A binder for this S-protein homolog from Linum tenue faces a chemically mixed surface. The site runs across β-strands and their adjoining loops, where hydroxyl, amide and charged groups lie among aromatic and aliphatic side chains. Covering such a surface displaces water, so the polar groups that become buried need new partners. The binder here is a nanobody.

Target sequence: MGKQTTTTTTTIGSSPAAVEKVVEDGPPKPTRVTITNGLTSQLTVHCKSKDDDLGTKVLPNNASFSWHFTPSVFWNTLFFCSFDWEGNTGGLKRFDIYVEKRDLLRCLDCNWLINQSGPCLYNKEAKAYDKCYSFRS

Starting nanobody: QVQLQESGGGLVQAGGSLRLSCAASGSISSDYVLTWYRQAPGKQREWVATMQVGEPPTYASSVEGRFTLSRDNAKNTVYLQMNSLKPEDTAVYYCNLFQDFGRYWGQGTQVTVSS

Computed backbone of the complex, before any changes:
Amino acid sequence: MGKQTTTTTTTIGSSPAAVEKVVEDGPPKPTRVTITNGLTSQLTVHCKSKDDDLGTKVLPNNASFSWHFTPSVFWNTLFFCSFDWEGNTGGLKRFDIYVEKRDLLRCLDCNWLINQSGPCLYNKEAKAYDKCYSFRS
Amino acid sequence: QVQLQESGGGLVQAGGSLRLSCAASGSISSDYVLTWYRQAPGKQREWVATMQVGEPPTYASSVEGRFTLSRDNAKNTVYLQMNSLKPEDTAVYYCNLFQDFGRYWGQGTQVTVSS
């Protein structure tokens, strides 16, 4: 039986979902990132961090892919993605989908909609994907 | 570095069949997406079919039931079996590989379906 890094975090060599400092409010909740395909065509997306490769996903229109993690105690968690779709010109599109310094205090559920012009983050107060960014090439 | 080579195109009468191949060389990931596109003269390139490891293949509605993807992992080759060909299937067919934050294209192979 192989060691499962996520399940072995509780044996004292296995911490809860994160290597968390003792916090009187309880441990930080896991962060969830969701990518939804807002294109009319399928979206091919590959996301990874330094430690985790999430694999390539092919998302039909309106389909989603999500994962969860606990942000790093070193405040440096980064997930970056590349994107491609039918009709995409100018090479692969790239975006840092989770940047801890940017995102830690603004979403625990970070819901992104991917459009041709770029990713947009869901704003719960506006009930809309109104925080939009440009892709990098 | 990955290189793709399409083959198997040619001239065929309507109702006939062809099998296209996309052979990949170089460092091939176990987690890739290979997509067939086609482009007829004067038209935009259009999606035909997609193969992802671990998932059923998907097809454009205009070809579903007539075209079938398969692969031979020993040869790093994906095949597009095209049956019941129609004149509107006439195009240059391209394979595209997405892996490891890279996008790779073949040079294309011509398919011509005469009526």
């Amino acid at each position: 039986m192989g060691k499962q890094t996520t399940t072995t975090t509780t044996t004292i060599g296995s911490s809860p979902a994160a290597v968390e400092k003792v916090v009187e409010d309880g441990p930080p909740k896991p962060t969830r990132v969701t990518i939804t395909n807002g294109l009319t065509s399928q979206l091919t997306v590959h996301c990874k961090s330094k430690d985790d490769d999430l694999g390539t996903k092919v998302l039909p229109n309106n389909a989603s892919f999500s994962w969860h993690f606990t942000p790093s105690v070193f405040w440096n968690t980064l997930f970056f993605c590349s994107f491609d779709w039918e009709g995409n010109t100018g090479g692969l599109k790239r975006f840092d989908i989770y940047v801890e310094k940017r995102d830690l205090l603004r979403c625990l559920d970070c819901n992104w909609l991917i459009n041709q012009s770029g990713p947009c983050l869901y704003n719960k107060e506006a009930k809309a994907y109104d925080k939009c960014y440009s892709f990098r090439s | 570095q990955v290189q793709l080579q399409e083959s198997g195109g040619g001239l065929v009468q309507a109702g006939g069949s062809l099998r296209l191949s996309c052979a990949a060389s170089g460092s091939i990931s176990s987690d890739y997406v290979l997509t067939w596109y086609r482009q007829a003269p004067g038209k935009q390139r259009e999606w035909v079919a997609t193969m992802q490891v671990g998932e059923p293949p998907t097809y454009a509605s205009s070809v579903e039931g007539r075209f079938t993807l398969s692969r031979d992992n020993a040869k790093n080759t994906v095949y597009l079996q095209m049956n019941s060909l129609k004149p509107e299937d006439t195009a240059v067919y391209y394979c595209n590989l997405f892996q490891d934050f890279g996008r790779y294209w073949g040079q294309g192979t011509q398919v011509t379906v005469s009526s």

Residues are numbered sequentially along each chain, without an antibody numbering scheme. All structures and effects come from computational prediction, and none has been confirmed by experiment. Each mutant is made from, and compared with, the baseline, meaning the best design so far.

## Mutant 1: CDR3 position 101

F101V reduces predicted binding. The binder's Phe101 lies against target His46, Cys47, Lys48, Phe80, Cys81 and Ser82, and with valine the complex cannot be modelled reliably. A short, branched side chain probably cannot span this patch on the strands.

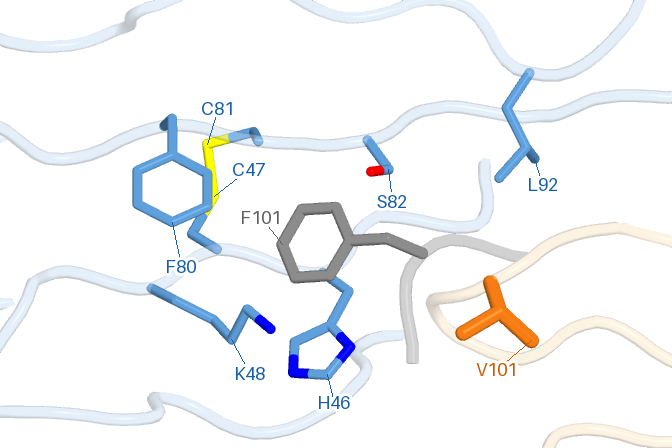
F101V near target His46, Lys48 and Phe80, with the old side chain gray, the new one orange and target residues blue. Dashes in these pictures mark polar contacts in a single prediction; the text counts only contacts that most of the models share.

## Mutant 2: CDR3 position 102

With G102T, predicted binding is reduced. The binder's Gly102 only grazes target Leu92, and the mutant has no dependable docked structure. So faint a contact explains little, though β-branched threonine may restrict the loop's backbone.

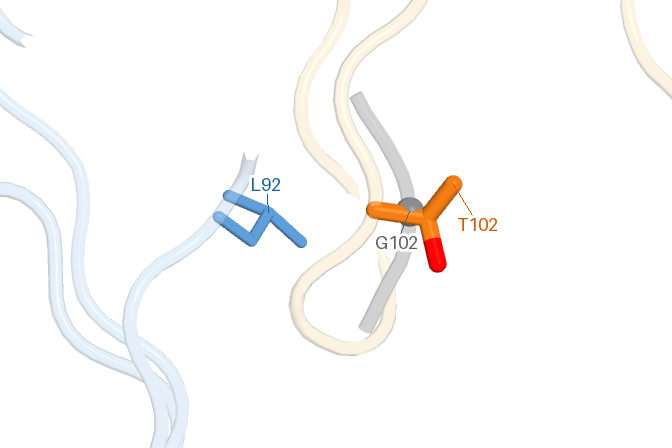
G102T laid onto the earlier pose, beside target Leu92.

## Mutant 3: CDR3 position 98

F98I improves predicted binding and becomes the baseline. The binder's Phe98 touches target Thr44, His46, Thr56, Ser82, Asp84 and Leu92, whereas isoleucine rests only against Thr44 and Asp84. The smaller footprint does not itself explain the gain, but a compact side chain may fit more easily among these mostly polar neighbours.

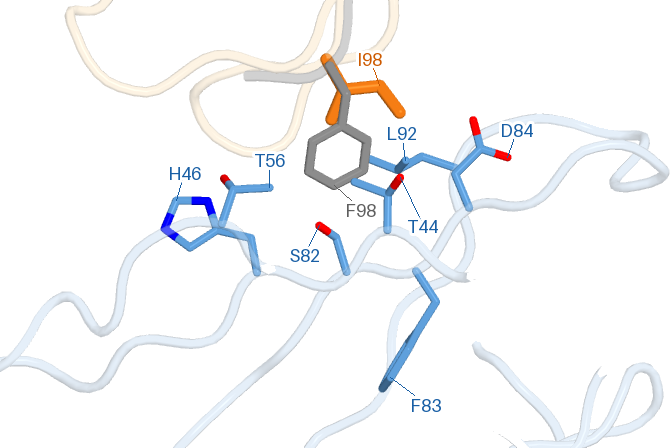
F98I among target Thr44, His46, Asp84 and Leu92.

## Mutant 4: CDR3 position 100

Predicted binding is greatly reduced by D100G. The binder's Asp100 merely brushes target His46, yet glycine leaves the binding mode uncertain. The contacts do not account for this; added flexibility may unsettle the loop next to Phe101.

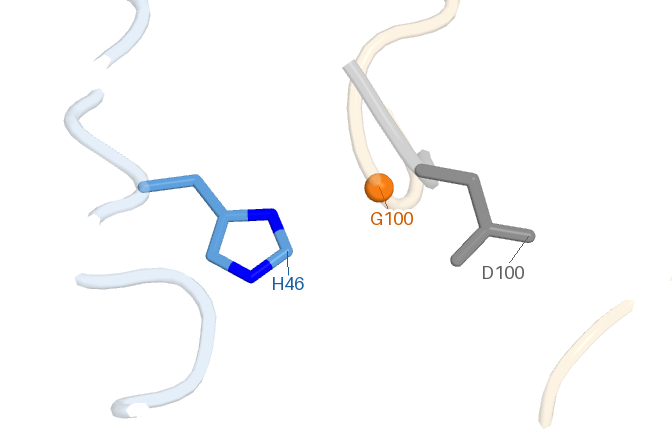
D100G beside target His46.

## Mutant 5: CDR1 position 35 and CDR3 position 102

T35K+G102S greatly improves predicted binding, and both mutations are carried forward. The binder's Thr35 has no stable target contact, while the longer lysine reaches target Thr44 and forms a hydrogen bond. Ser102, like the glycine before it, only skims target Leu92. The new bond is a plausible contributor, but neither mutation is tested alone.

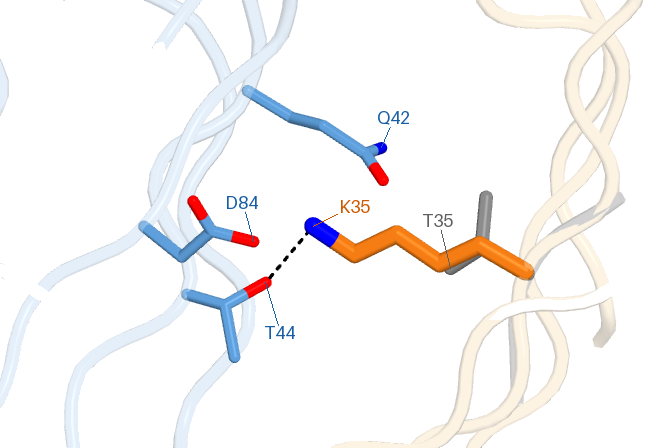
T35K with target Gln42, Thr44 and Asp84.

## Mutant 6: CDR1 position 31

D31G leaves predicted binding reduced. The binder's Asp31 hydrogen-bonds to both the side chain and the backbone of target Thr56, although it also sits near the like charge of target Asp53. Glycine removes the repulsion and the bonds together, which suggests that the bonds are worth more than the repulsion costs.

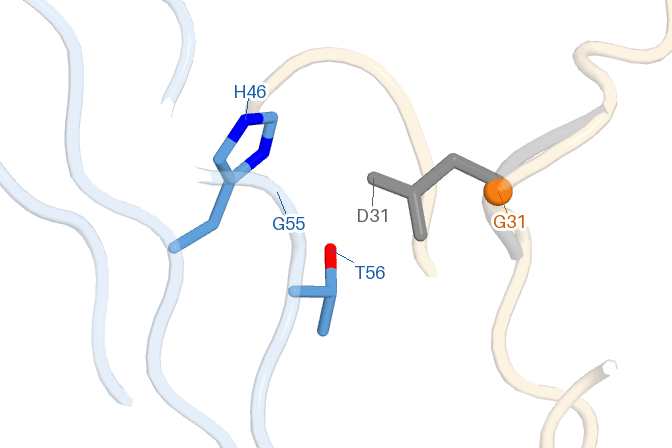
D31G near target Gly55 and Thr56.

## Mutant 7: CDR1 position 33 and CDR3 position 98

For V33I+I98L, predicted binding is sharply reduced. The binder's Val33 nestles against target Thr44, Thr56 and Val58, and Ile98 now meets target Leu92 as well as Thr44 and Asp84. The mutant yields no trustworthy complex. Both mutations preserve hydrophobicity, so size or branching around Thr44 probably matters, though either could be responsible.

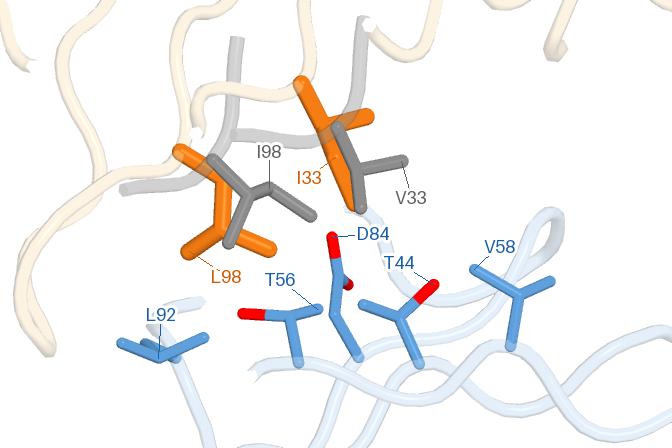
V33I+I98L near target Thr44, Thr56, Val58, Asp84 and Leu92.

## Mutant 8: CDR1 position 35 and CDR3 position 101

K35F+F101H greatly reduces predicted binding. In the baseline, Lys35 bonds to target Thr44, while Phe101 covers the patch around target His46 and Phe80 and makes a backbone hydrogen bond to target Arg94. The mutant cannot be placed with confidence. It loses a side-chain donor at one position and gains a more polar ring at the other, and these effects cannot be separated here.

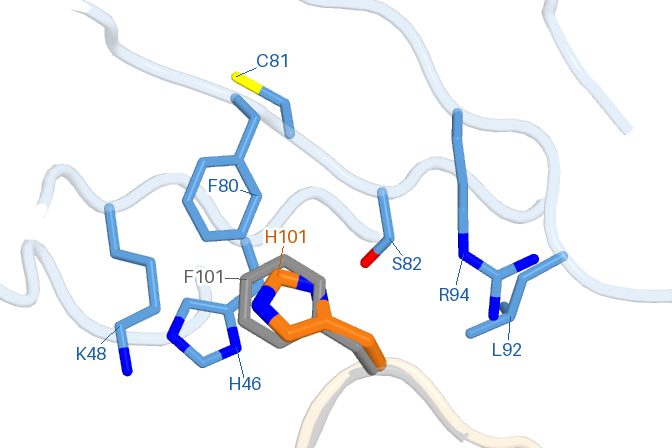
F101H laid onto the earlier pose, near target His46, Lys48, Phe80 and Arg94.

## Mutant 9: CDR2 position 52

Predicted binding is essentially unchanged by Q52S, and the baseline stays. The binder's Gln52 hydrogen-bonds to the backbone of target Thr56 and leans on Val58, while serine keeps only a glancing contact with Val58. The glutamine's interactions apparently add little, perhaps because water substitutes for them.

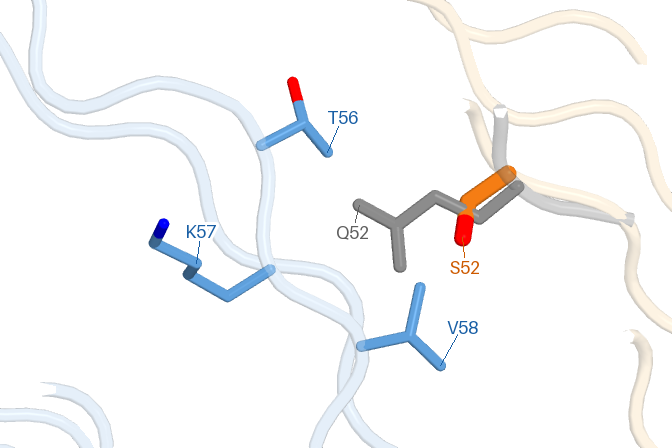
Q52S beside target Thr56, Lys57 and Val58.

## Mutant 10: CDR3 position 101

With F101H alone, predicted binding is greatly reduced. The fit of the binder's Phe101 against target His46, Lys48, Phe80, Cys81 and Ser82 gives way to an unreliable model. Histidine is smaller and costlier to strip of water, which may suit this patch poorly. This mutation could by itself account for mutant 8, leaving the effect of K35F unknown.

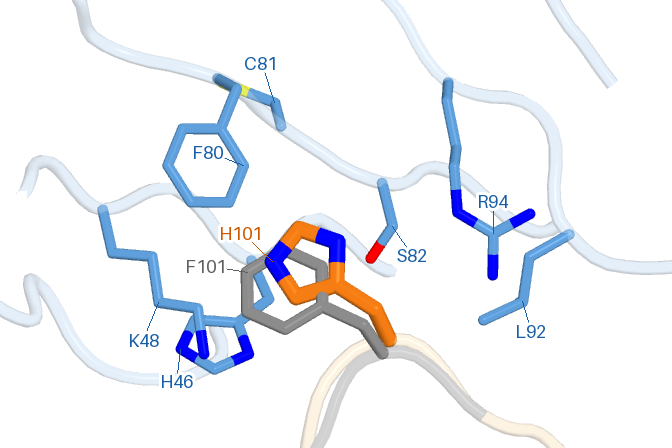
F101H near target His46, Lys48, Phe80 and Ser82.

## Mutant 11: CDR3 position 103

R103K improves predicted binding and sets a new baseline. The binder's Arg103 forms a salt bridge with target Asp84, lies along Gly91 and Leu92, and hydrogen-bonds to the backbone of Asn88. Lysine keeps all of this and adds a bond to the backbone of target Gly90. Its compact ammonium group may fit the loop's carbonyls better than a flat guanidinium does. In this baseline, the binder's Lys35 also pairs with Asp84.

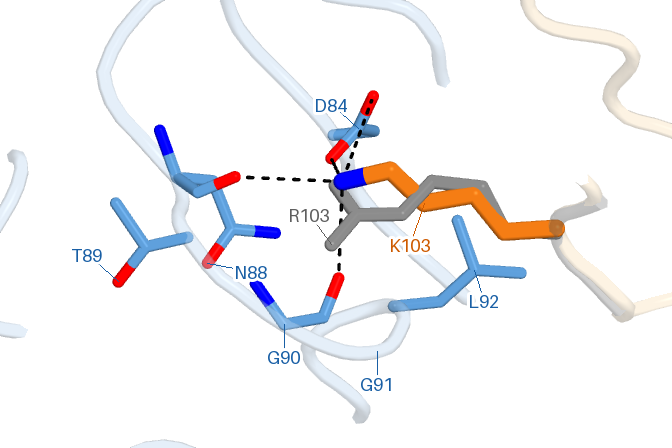
R103K with target Asp84, Asn88, Gly90, Gly91 and Leu92.

## Mutant 12: CDR2 position 50 and CDR3 position 101

T50S+F101Y leaves predicted binding greatly reduced. The binder's Ser50 keeps threonine's hydrogen bond to target Gln42 but loses its close packing there. Tyr101 gains a hydrogen bond to target His46 and loses contact with Cys81. Elsewhere, the binder's Val33 parts from target Thr44, and its framework Trp47 loses a backbone bond to target Glu86. These scattered losses suggest a shifted interface for which the new bond does not compensate.

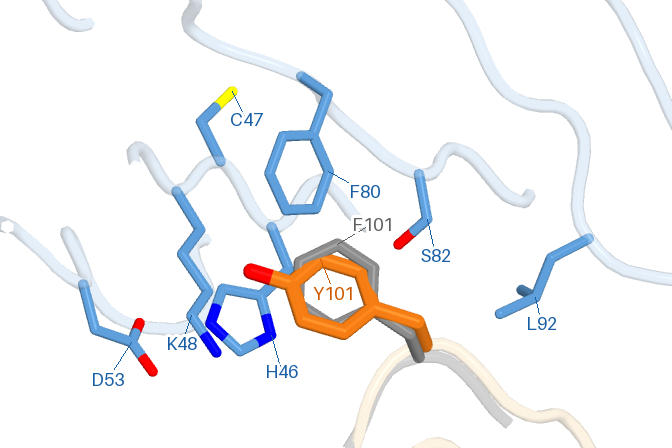
F101Y near target His46, Lys48, Phe80 and Ser82.

## Mutant 13: CDR3 position 101

F101H, now made alongside Lys103, reduces predicted binding, less severely than before. The binder's His101 retains phenylalanine's contacts and adds a hydrogen bond to the backbone of target His46, but binder Trp47 loses its bond to target Glu86. Touching the same residues seems insufficient when the ring is smaller and more polar.

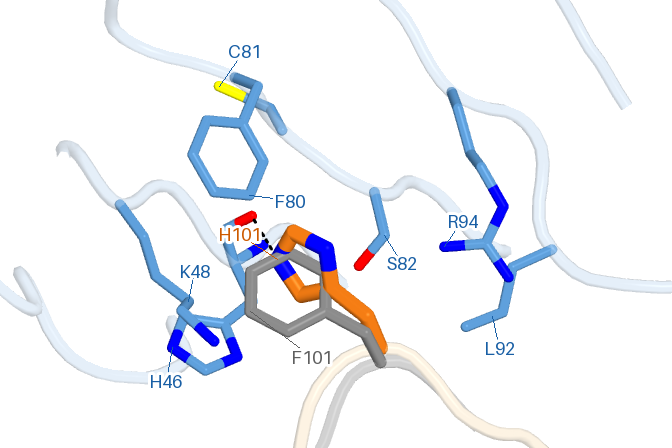
F101H among target His46, Lys48, Phe80, Cys81 and Arg94.

## Mutant 14: CDR3 position 98

Under I98D, predicted binding is steeply reduced. The binder's Ile98 sits against target Thr44, Asp84 and Leu92, and no credible arrangement emerges with aspartate. The mutation probably sacrifices nonpolar packing while forcing a negative charge next to Asp84.

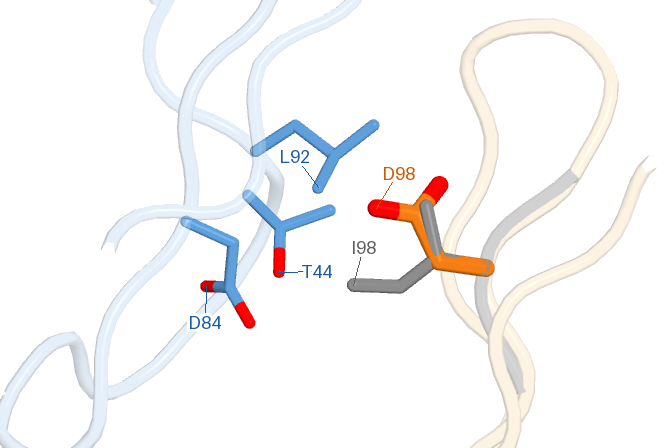
I98D laid onto the earlier pose, near target Thr44, Asp84 and Leu92.

## Mutant 15: CDR2 position 50 and CDR3 position 98

T50I+I98F greatly reduces predicted binding. The binder's Ile50 has no hydroxyl to bond with target Gln42 and hardly reaches it. Phe98 gains target His46 and Thr56 but leaves Asp84. Also lost are the binder's contacts from Val33 to Thr44, Lys35 to Asp84 and Lys103 to the Asn88 backbone. The preference for Ile98 agrees with mutant 3, although T50I may contribute too.

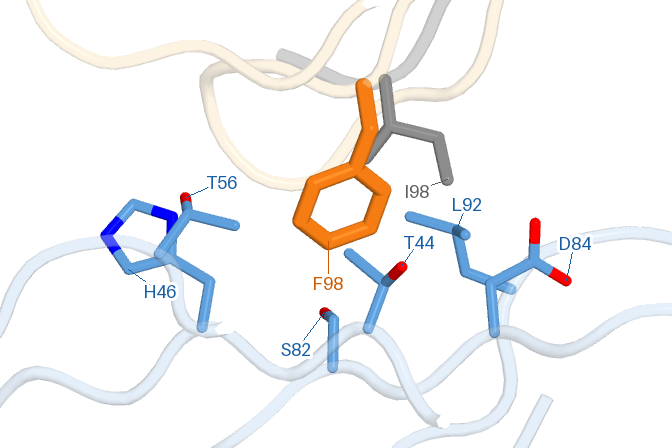
I98F among target Thr44, His46, Thr56, Asp84 and Leu92.

## Mutant 16: CDR2 position 50

Predicted binding is reduced by T50S on its own. The binder's Thr50 both hydrogen-bonds to and presses against target Gln42, whereas serine here only grazes Gln42 and Glu86. Binder Trp47 loses its Gln42 contact and Glu86 bond, and Val33 leaves target Thr56. Threonine's methyl group probably supplies packing that steadies this side of the interface.

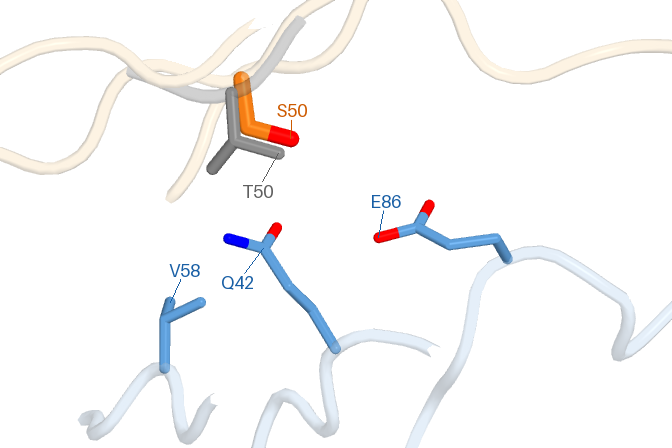
T50S near target Gln42, Val58 and Glu86.

## Mutant 17: CDR2 position 50 and CDR3 position 96

With T50S+N96K, predicted binding is greatly reduced. The binder's Ser50 keeps only the hydrogen bond to target Gln42. Asn96 scarcely meets target Asp84, and lysine forms a salt bridge there, but the bridge from binder Lys35 disappears. The lysines may compete for the same carboxylate, adding to the cost already seen for T50S.

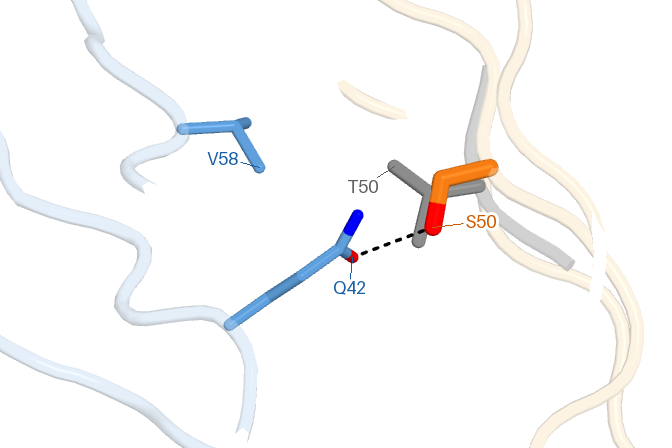
T50S beside target Gln42 and Val58.

## Mutant 18: CDR3 positions 101 and 103

F101L+K103R leaves predicted binding far reduced. The binder's Leu101 keeps most of phenylalanine's neighbours but misses target Cys81, and Arg103 gives up the bond to target Gly90. Binder Asp31 also loses its bond to the Thr56 side chain, and Ile98 leaves target Leu92. Reversing the gain of mutant 11 probably explains part of the loss, and leucine's share is not isolated.

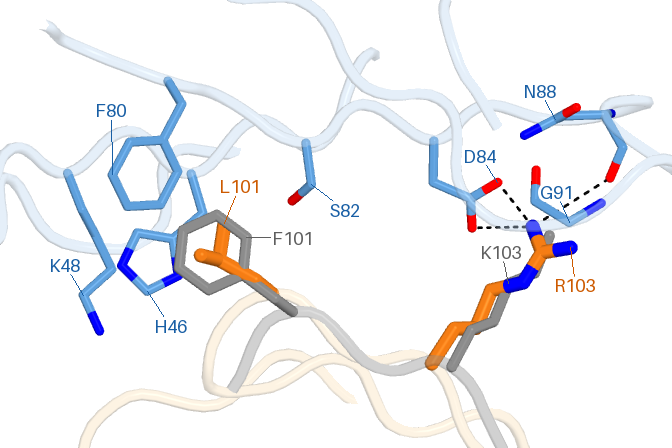
F101L+K103R with target His46, Phe80, Asp84, Asn88 and Gly91.

## What this target wants

The best design is mutant 11, which carries T35K+F98I+G102S+R103K. Its interface is modelled with confidence, and predicted binding is greatly improved over the start.

Final sequence: QVQLQESGGGLVQAGGSLRLSCAASGSISSDYVLKWYRQAPGKQREWVATMQVGEPPTYASSVEGRFTLSRDNAKNTVYLQMNSLKPEDTAVYYCNLIQDFSKYWGQGTQVTVSS

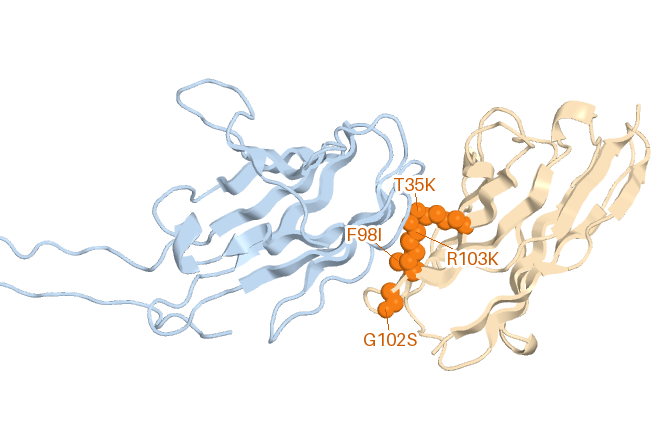
The whole final complex, with the target pale blue, the binder pale orange and side chains that differ from the start as orange spheres.

The predictions favor phenylalanine at binder position 101, spread over the target's His46 and Phe80 patch, and compact, nonpolar Ile98 against target Thr44, Asp84 and Leu92, with binder Val33 sharing Thr44. They favor positive charge from binder Lys35 and Lys103 at target Asp84, with Lys103 also bonding to the nearby loop backbone. The evidence for Lys35 is shared with Ser102.

Around this core, the models prefer binder Asp31 for hydrogen bonds to target Thr56, and Thr50 for both bonding and packing at target Gln42, while framework Tyr37 and Trp47 meet target Glu86. Binder position 52 tolerates serine.

The predictions argue against smaller or more polar side chains at binder position 101, an acid or an aromatic ring at 98, glycine at 31 or 100, threonine at 102, serine at 50 and, less certainly, a further lysine at 96. A new hydrogen bond or salt bridge is not expected to help if it disturbs those already in place.